# Side chains at the interface of a minibinder and a cupin

A histidine on a loop of the target, a cupin from Alphaproteobacteria, lay where all three helices of our 64-residue minibinder met its surface. Every structure and binding outcome here came from computation, not measurement.

The target sequence: MIRLLTGLPLLAFLSACATPAPAPQPAPAPAMVIISEEDVKVDEPPPHGRIGMSTAWRISDAVPVRAFEFRKRALHPGSAIGIHPIIHDEIYYVLSGEGVVHSGGEEQTLTAGMAAYLYTGAQVGIRQTGPEPLVLIIAYPPGG

The starting binder: GGLSPEEEEKAREELAEFLAYMEVLKEEVAADPDSPDLLAMLAELESMYKAGASPKELSRYINP

Predicted structure:
């Protein structure tokens, strides 16, 4: 027996493996996205119960693919975001005015420069108090 | 009307978030079935969904 037949063609592996088309590569992100809140201003009742009136600036909506949400809302006198369960952690930072935040059966007064960090699964709401609008910066991870 | 692939992905995420939120709210109602505020909120979400509100409209209702 002088030599083994090495006649198995390596080419059979190349023809038997169809690779899926490569996924489209995302376009390079721009260096920055500049947003003016005046471009996204809307007057609407607050979420979770439509209690009174508010002005919303959904600032981060101008960024189509984003890692976090960044919004502004002015709760007009007598308005509130009604108590509701939250499905993502949230921060309410008071830019101006005064309000009462509710979380898990406890309440705290918030004034300018204060923030509430609110945990997923809590029953959360916030009501405007005092004579001026309660102006909030609101941040949370994107939906889903 | 065509959405871009990015807009379609965002719409799917918004709808999925809304549906997940509705399930959380149903659980809260089951735990406190006499809460008029929870019952009214769930009824409104169900009404918006049945009326064919867009994923963007649904997301705007449940998010601050």
């Amino acid at each position: 027996m002088i030599r083994l037949l090495t006649g198995l063609p390596l080419l059979a592996f190349l023809s038997a493996c169809a690779t899926p088309a490569p996924a489209p590569q995302p376009a390079p992100a721009p260096a920055m996205v500049i947003i003016s809140e005046e471009d996204v201003k809307v007057d609407e009742p607050p979420p979770h119960g439509r209690i009174g009136m508010s002005t919303a600036w959904r600032i981060s909506d101008a960024v189509p693919v984003r890692a976090f949400e960044f919004r502004k809302r002015a709760l007009h006198p007598g308005s509130a975001i009604g108590i509701h369960p939250i499905i993502h952690d949230e921060i309410y930072y008071v830019l101006s005015g005064e309000g009462v935040v509710h979380s898990g059966g406890e309440e705290q007064t918030l004034t300018a420069g204060m923030a509430a960090y609110l945990y997923t699964g809590a029953q959360v709401g916030i009501r405007q108090t005092g004579p001026e609008p309660l102006v909030l910066i609101i941040a949370y991870p994107p939906g889903g | 009307g065509g959405l871009s692939p990015e807009e379609e992905e965002k719409a799917r995420e918004e709808l999925a978030e809304f549906l997940a939120y509705m399930e959380v709210l149903k659980e809260e109602v089951a735990a406190d079935p006499d809460s008029p505020d929870l019952l009214a909120m769930l009824a409104e979400l169900e009404s918006m969904y049945k009326a064919g509100a867009s994923p963007k409209e649904l997301s705007r209702y449940i998010n601050p």

That histidine was the target's His48, and the binder's Tyr21, Met41 and Ile62 all rested against it. The binder's first helix also covered the target's Pro85 and Ile87, while its tail reached the target's Ile138 and Tyr140.

## Ile62 to Gln

Let's talk about Ile62 to Gln, in the binder's third helix. It was predicted to hurt binding relative to the start. Isoleucine had packed against the target's His48 and formed a backbone hydrogen bond to it. Glutamine gave no reliable pose, perhaps because a polar amide suited that ring less well.

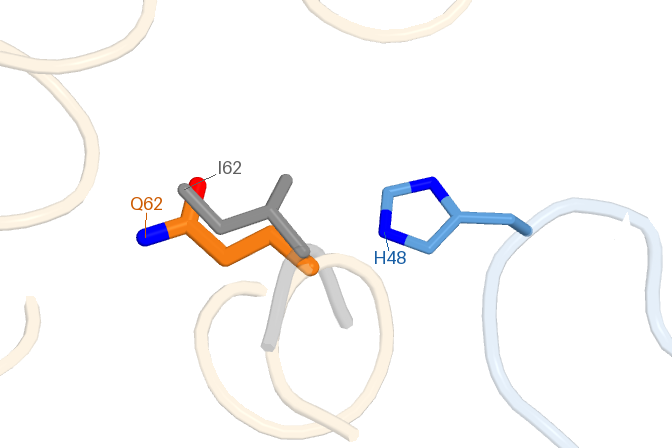
Ile62 to Gln beside the target's His48, with the old side chain gray, the new one orange and target residues blue. Here and below, any dashes link polar atoms that lie close in one sampled model; the discussion ignores those that don't recur across predictions.

## Glu44 to Tyr and Ile62 to Leu

If Glu44 to Tyr and Ile62 to Leu were combined, predicted binding was far poorer. The binder's Glu44 had only grazed the target's Arg50, while Ile62 had lain against the target's His48. The variant could not be placed confidently, and neither change could be blamed alone.

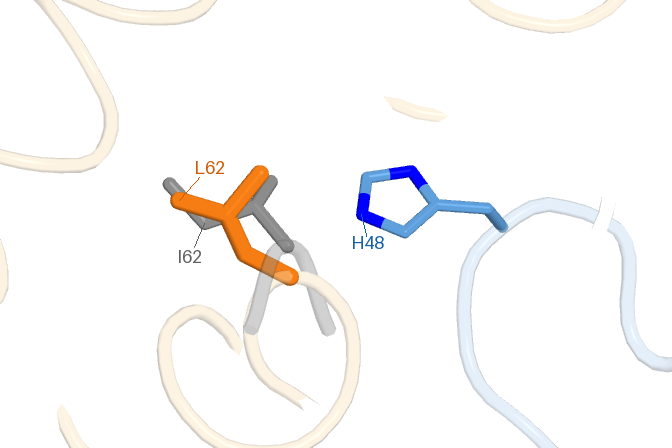
Ile62 to Leu beside the target's His48.

## Glu44 to Leu

The complex bearing Glu44 to Leu, in the second helix, was predicted to be looser than the starting one. Leucine removed a negative charge near the target's Arg50, but that contact had been marginal, and no dependable pose emerged to explain the loss.

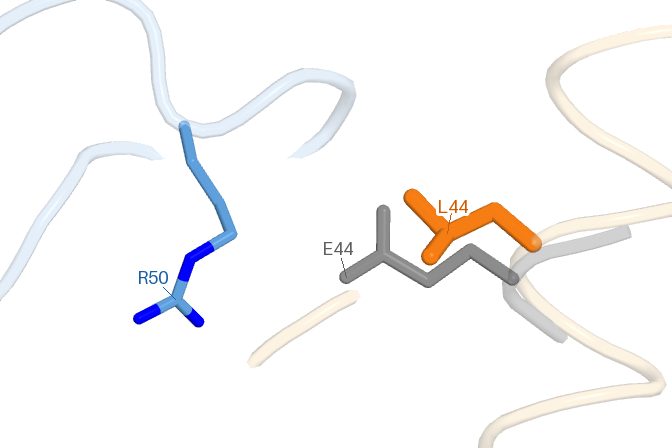
Glu44 to Leu near the target's Arg50.

## Ile62 to Tyr and Pro64 to Leu

For Ile62 to Tyr with Pro64 to Leu, expected binding was weaker than the start's. Ile62 had met the target's His48, and the terminal proline had nestled against the target's Glu90, Ile138 and Tyr140. Added bulk or a floppier tail might have been responsible, but the new pose was uncertain.

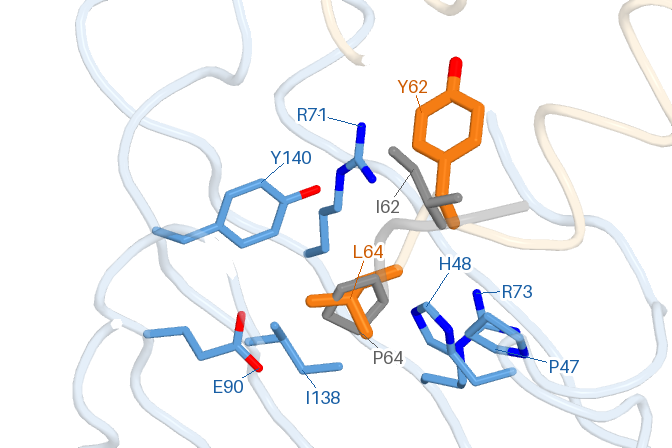
Ile62 to Tyr and Pro64 to Leu, with the target's His48, Arg73, Glu90, Ile138 and Tyr140.

## Glu44 to Met

Let's turn to Glu44 to Met. It greatly helped predicted binding and was carried forward in the best design so far. Glutamate had brushed the target's Arg50, while methionine made no steady target contact. Nearby, the binder's Met41 moved from the target's His48 to its Ile83. These contacts did not explain so large a gain, and neither did losing the charge, since leucine had done that too.

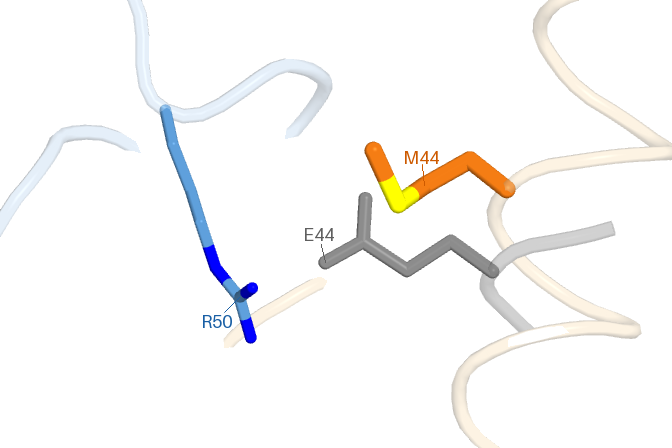
Glu44 to Met near the target's Arg50.

## Leu25 to Ile and Pro64 to Phe

If Leu25 to Ile and Pro64 to Phe were added, modelled binding was far poorer than for the best design so far. Leu25 had touched the target's Pro85, and Pro64's backbone had by now bonded to the target's Arg71 and Tyr140. Either new shape might have fitted badly, but no trustworthy pose showed which.

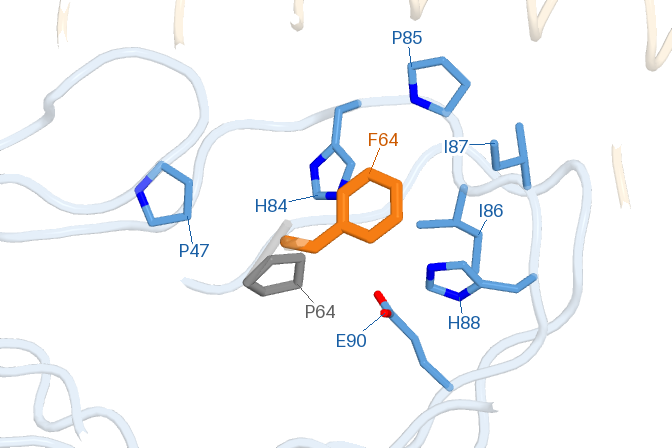
Pro64 to Phe, with the target's His84, Pro85, Ile87, His88 and Glu90.

## Arg60 to Ser

The complex bearing Arg60 to Ser, in the third helix, was predicted to be about as tight, so arginine stayed. It had formed a salt bridge with the target's own Glu44 while crowding the target's positively charged Arg58. Serine hydrogen-bonded to Arg58 instead, plausibly giving up an attraction and a repulsion together.

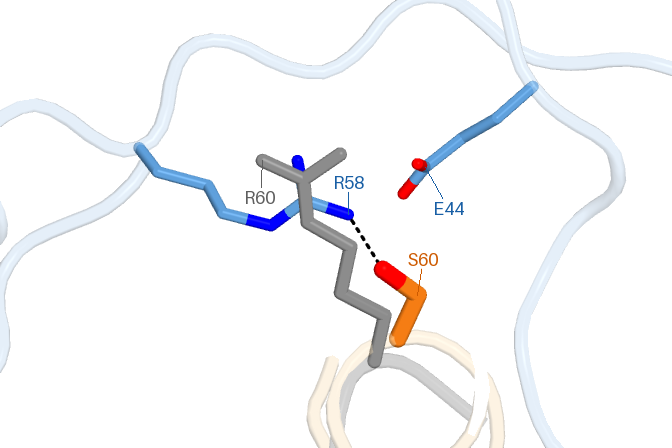
Arg60 to Ser beside the target's Glu44 and Arg58.

## Arg60 to Trp

For the Arg60 to Trp variant, expected binding was far weaker, and no convincing pose remained. Serine had lost the salt bridge to the target's Glu44 without harm, so tryptophan's bulky rings seemed the likelier problem.

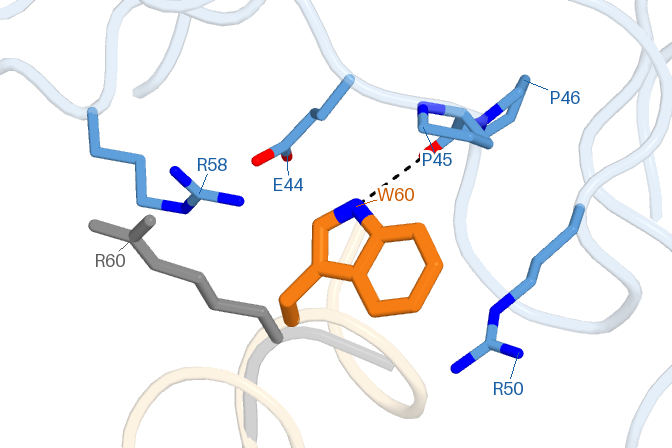
Arg60 to Trp, with the target's Glu44, Pro45, Pro46, Arg50 and Arg58.

## Leu38 to Arg

Let's talk about Leu38 to Arg, in the second helix. It badly hurt predicted binding. Both side chains merely skimmed the target's Gln123, but the binder's Met41 lost its hold on the target's Ile83, and Pro64 lost its backbone hydrogen bond to the target's Tyr140. The long, charged side chain may have disturbed how the binder sat.

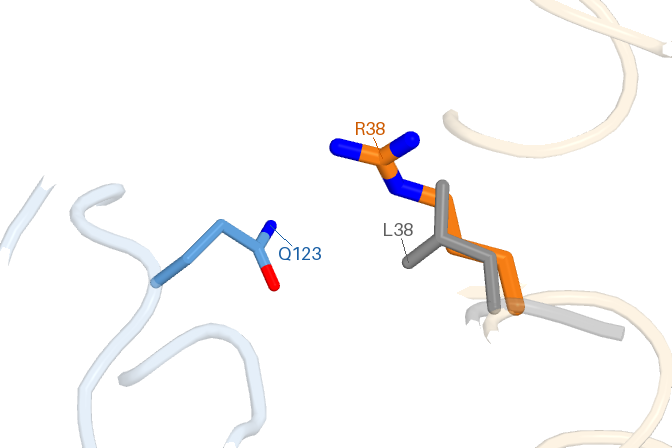
Leu38 to Arg near the target's Gln123.

## Ile62 to Asn and Asn63 to Met

If Ile62 to Asn and Asn63 to Met were made together, computed binding was far poorer, with the placement unresolved. Asn63 had made only glancing contacts, whereas Ile62 had packed against the target's His48. The result echoed the earlier glutamine at position 62, although methionine could have contributed.

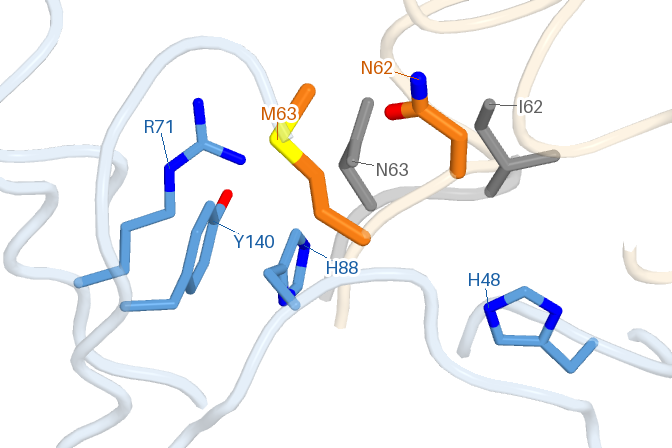
Ile62 to Asn and Asn63 to Met, with the target's His48, Arg71, His88 and Tyr140.

## Tyr21 to His

The complex bearing Tyr21 to His, in the first helix, was predicted to be far looser. Tyrosine had spanned the target's His48, Pro85 and Ile87 and hydrogen-bonded to Pro85's backbone. Histidine yielded no reliable pose, and was perhaps too short and polar to bridge those surfaces.

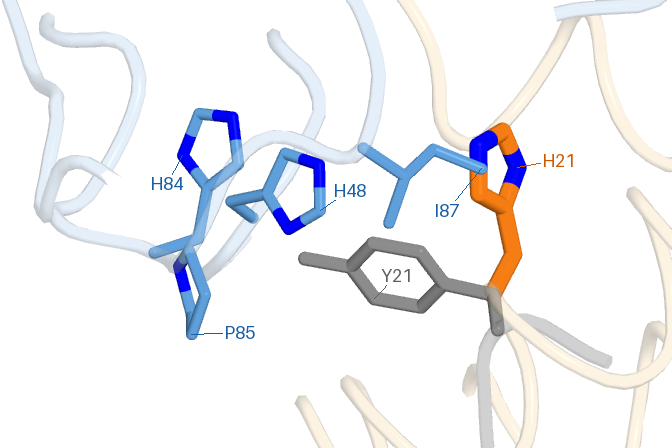
Tyr21 to His among the target's His48, His84, Pro85 and Ile87.

## Glu28 to Ile and Arg60 to Trp

For Glu28 to Ile with Arg60 to Trp, expected binding was far weaker, and the pose was uncertain. Glu28 had leaned on the target's Pro85, and Arg60 had paired with the target's Glu44. Tryptophan alone had already been very damaging, so this trial said little about isoleucine.

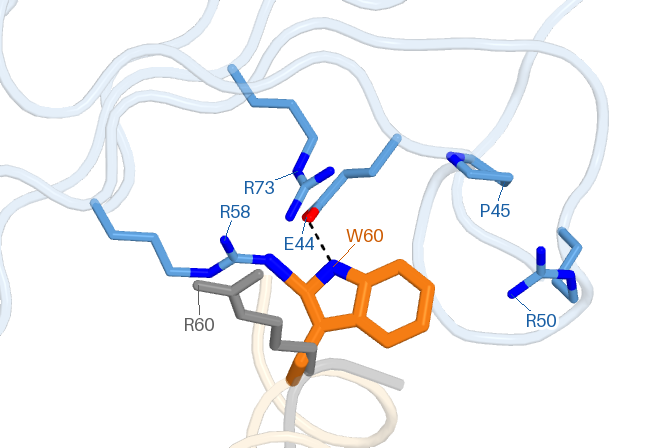
Arg60 to Trp, with the target's Glu44, Arg50, Arg58 and Arg73.

## Glu28 to Phe and Ser35 to Asn

Let's consider Glu28 to Phe with Ser35 to Asn. The pair helped predicted binding, and both joined the best design so far. Phenylalanine kept the first helix's contact with the target's Pro85 and extended it to Gly121. At loop position 35, neither residue steadily touched the target. An aromatic face plausibly suited the proline and glycine, although the changes were never separated.

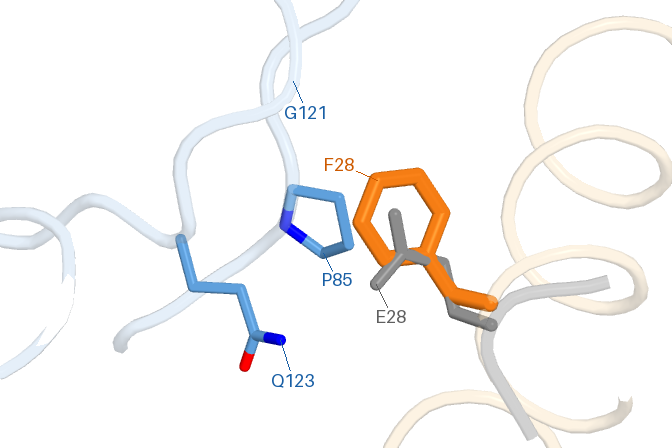
Glu28 to Phe beside the target's Pro85, Gly121 and Gln123.

## Met41 to Glu

If Met41 to Glu was added in the second helix, predicted binding was better, and this became the best design so far. Methionine had lain against the target's Ile83 and His84. Glutamate instead packed against the target's His48 and hydrogen-bonded to it, a natural pairing of carboxylate and imidazole. The binder's Asn35, Asp37 and Met44 also gained contacts with the target's Gln123, Ile83 and Arg50, respectively, so the benefit may have been distributed, even as the binder's Glu57 lost a salt bridge to Arg50.

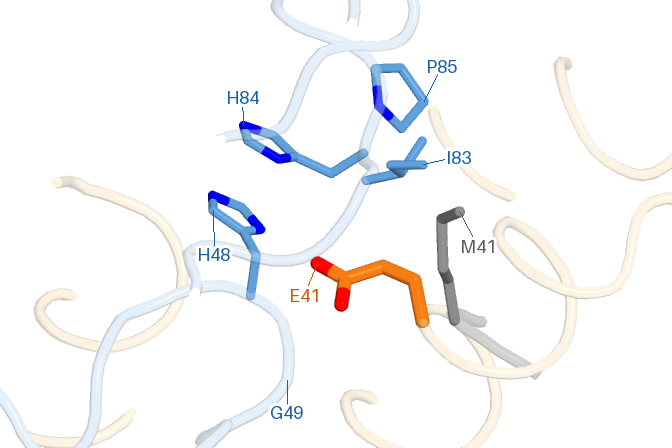
Met41 to Glu, with the target's His48, Ile83 and His84.

## Tyr61 to His

The complex bearing Tyr61 to His, in the third helix, was predicted to be looser than with the best design so far. Histidine preserved tyrosine's packing along the target's His48, Gly49 and Arg50, as well as the hydrogen bonds to that loop's backbone. The contacts left this loss unexplained.

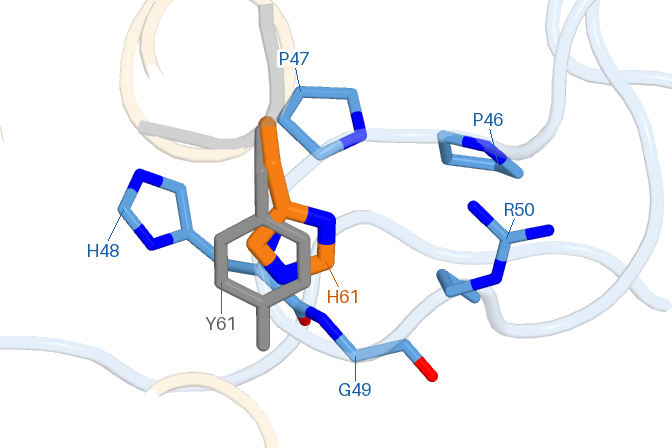
Tyr61 to His along the target's loop from Pro46 to Arg50.

## Glu17 to Ser

For the Glu17 to Ser variant, expected binding was on par with the best design so far, which stayed unchanged. This first-helix glutamate had scarcely reached the target's Gly143, and serine made no lasting contact, so there was apparently little to lose.

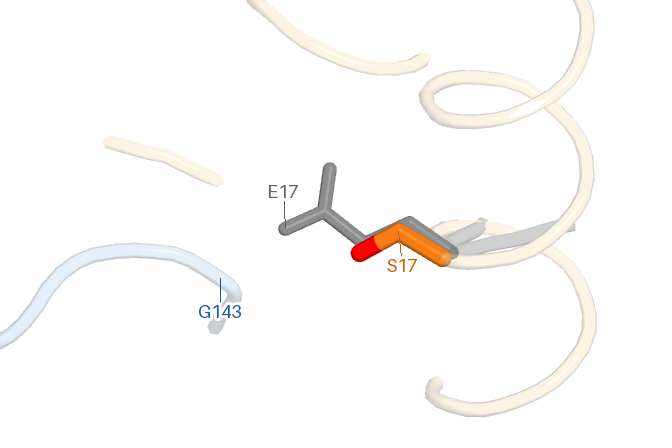
Glu17 to Ser near the target's Gly143.

## Tyr61 to Arg and Asn63 to Ser

Let's talk about Tyr61 to Arg with Asn63 to Ser. Together they severely hurt predicted binding. Arginine kept the backbone bond to the target's His48 but lost the packing there and on Gly49, and set a positive charge beside the target's Arg50. Position 63's backbone bond moved from the target's Arg71 to Arg73, and the binder's Tyr21 lost its hydrogen bond to the target's Pro85. Repulsion was a plausible cause, though neither change was isolated.

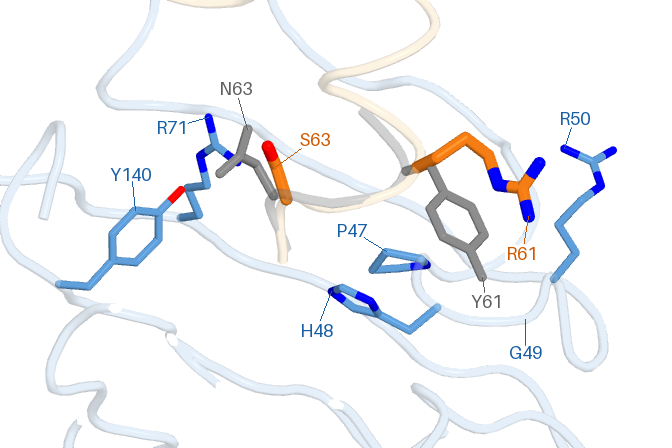
Tyr61 to Arg and Asn63 to Ser, with the target's His48, Gly49, Arg50 and Arg71.

## Arg60 to His

If Arg60 to His was made, modelled binding was comparable, and the change was not kept. Histidine gave up the salt bridge to the target's Glu44, but still rested on the target's Arg58 and now hydrogen-bonded to it. As with serine, the trade appeared even.

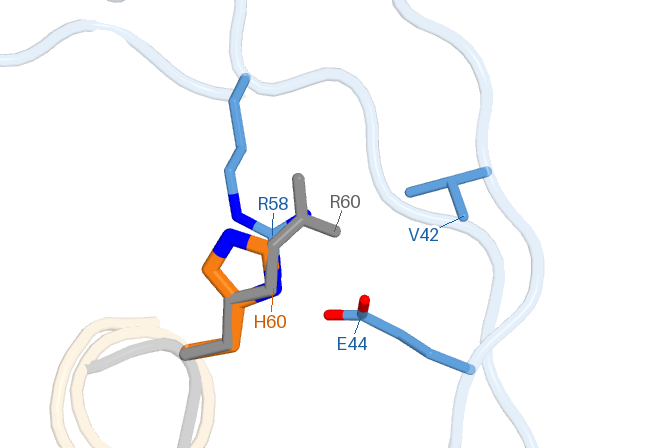
Arg60 to His beside the target's Val42, Glu44 and Arg58.

## Tyr61 to Asn

The complex bearing Tyr61 to Asn was predicted to be looser. The backbone hydrogen bond with the target's His48 survived, but the packing along that loop and the bond to the target's Gly49 disappeared. Asparagine was probably too small to cover the same surface.

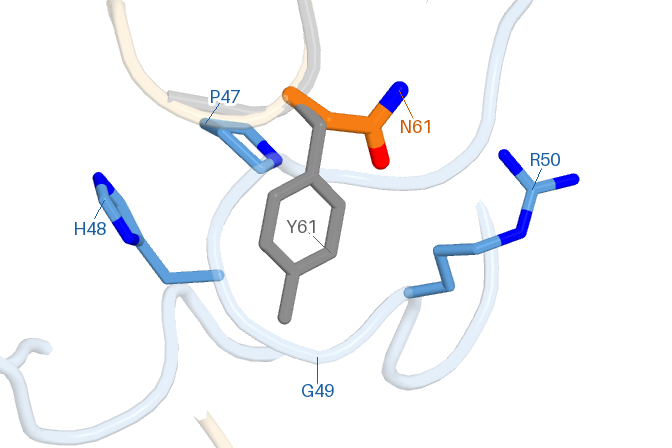
Tyr61 to Asn beside the target's Pro47, His48, Gly49 and Arg50.

## What this target wanted from a binder

The best design overall carried Glu28 to Phe, Ser35 to Asn, Met41 to Glu and Glu44 to Met. Its modelled interface was confident, and its predicted binding was far better than the start's.

Its sequence: GGLSPEEEEKAREELAEFLAYMEVLKEFVAADPDNPDLLAELAMLESMYKAGASPKELSRYINP

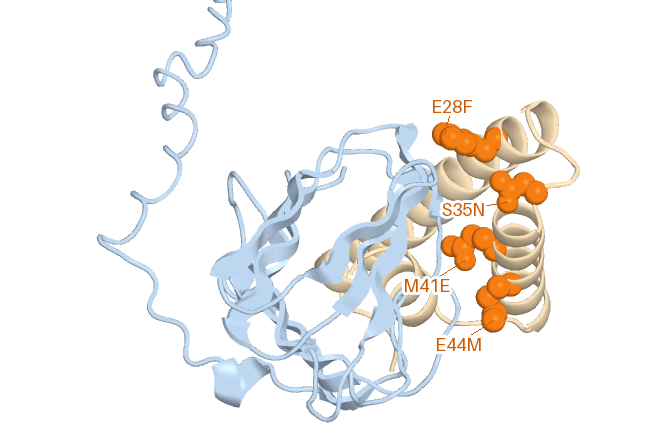
The whole final complex, with the target pale blue, the binder pale orange and side chains that differ from the start as orange spheres.

The predictions favored surrounding the target's His48 with tyrosines at binder positions 21 and 61, isoleucine at 62 and a hydrogen-bonding glutamate at 41. Over the target's Pro85 and Ile87, they favored a largely nonpolar face made of the binder's Tyr21, Val24, Leu25, Leu38 and Phe28, the last tested only alongside Asn35. At binder position 44 they preferred methionine specifically, and leucine was no substitute. The terminal Pro64 stayed against the target's Ile138 and Tyr140, although its replacements were tried only with other changes.

They left room for serine at binder position 17, and for serine or histidine at 60. They argued against tryptophan at 60, arginine at 38, glutamine at 62, smaller polar replacements for either tyrosine and, less certainly, a positive charge facing the target's Arg50.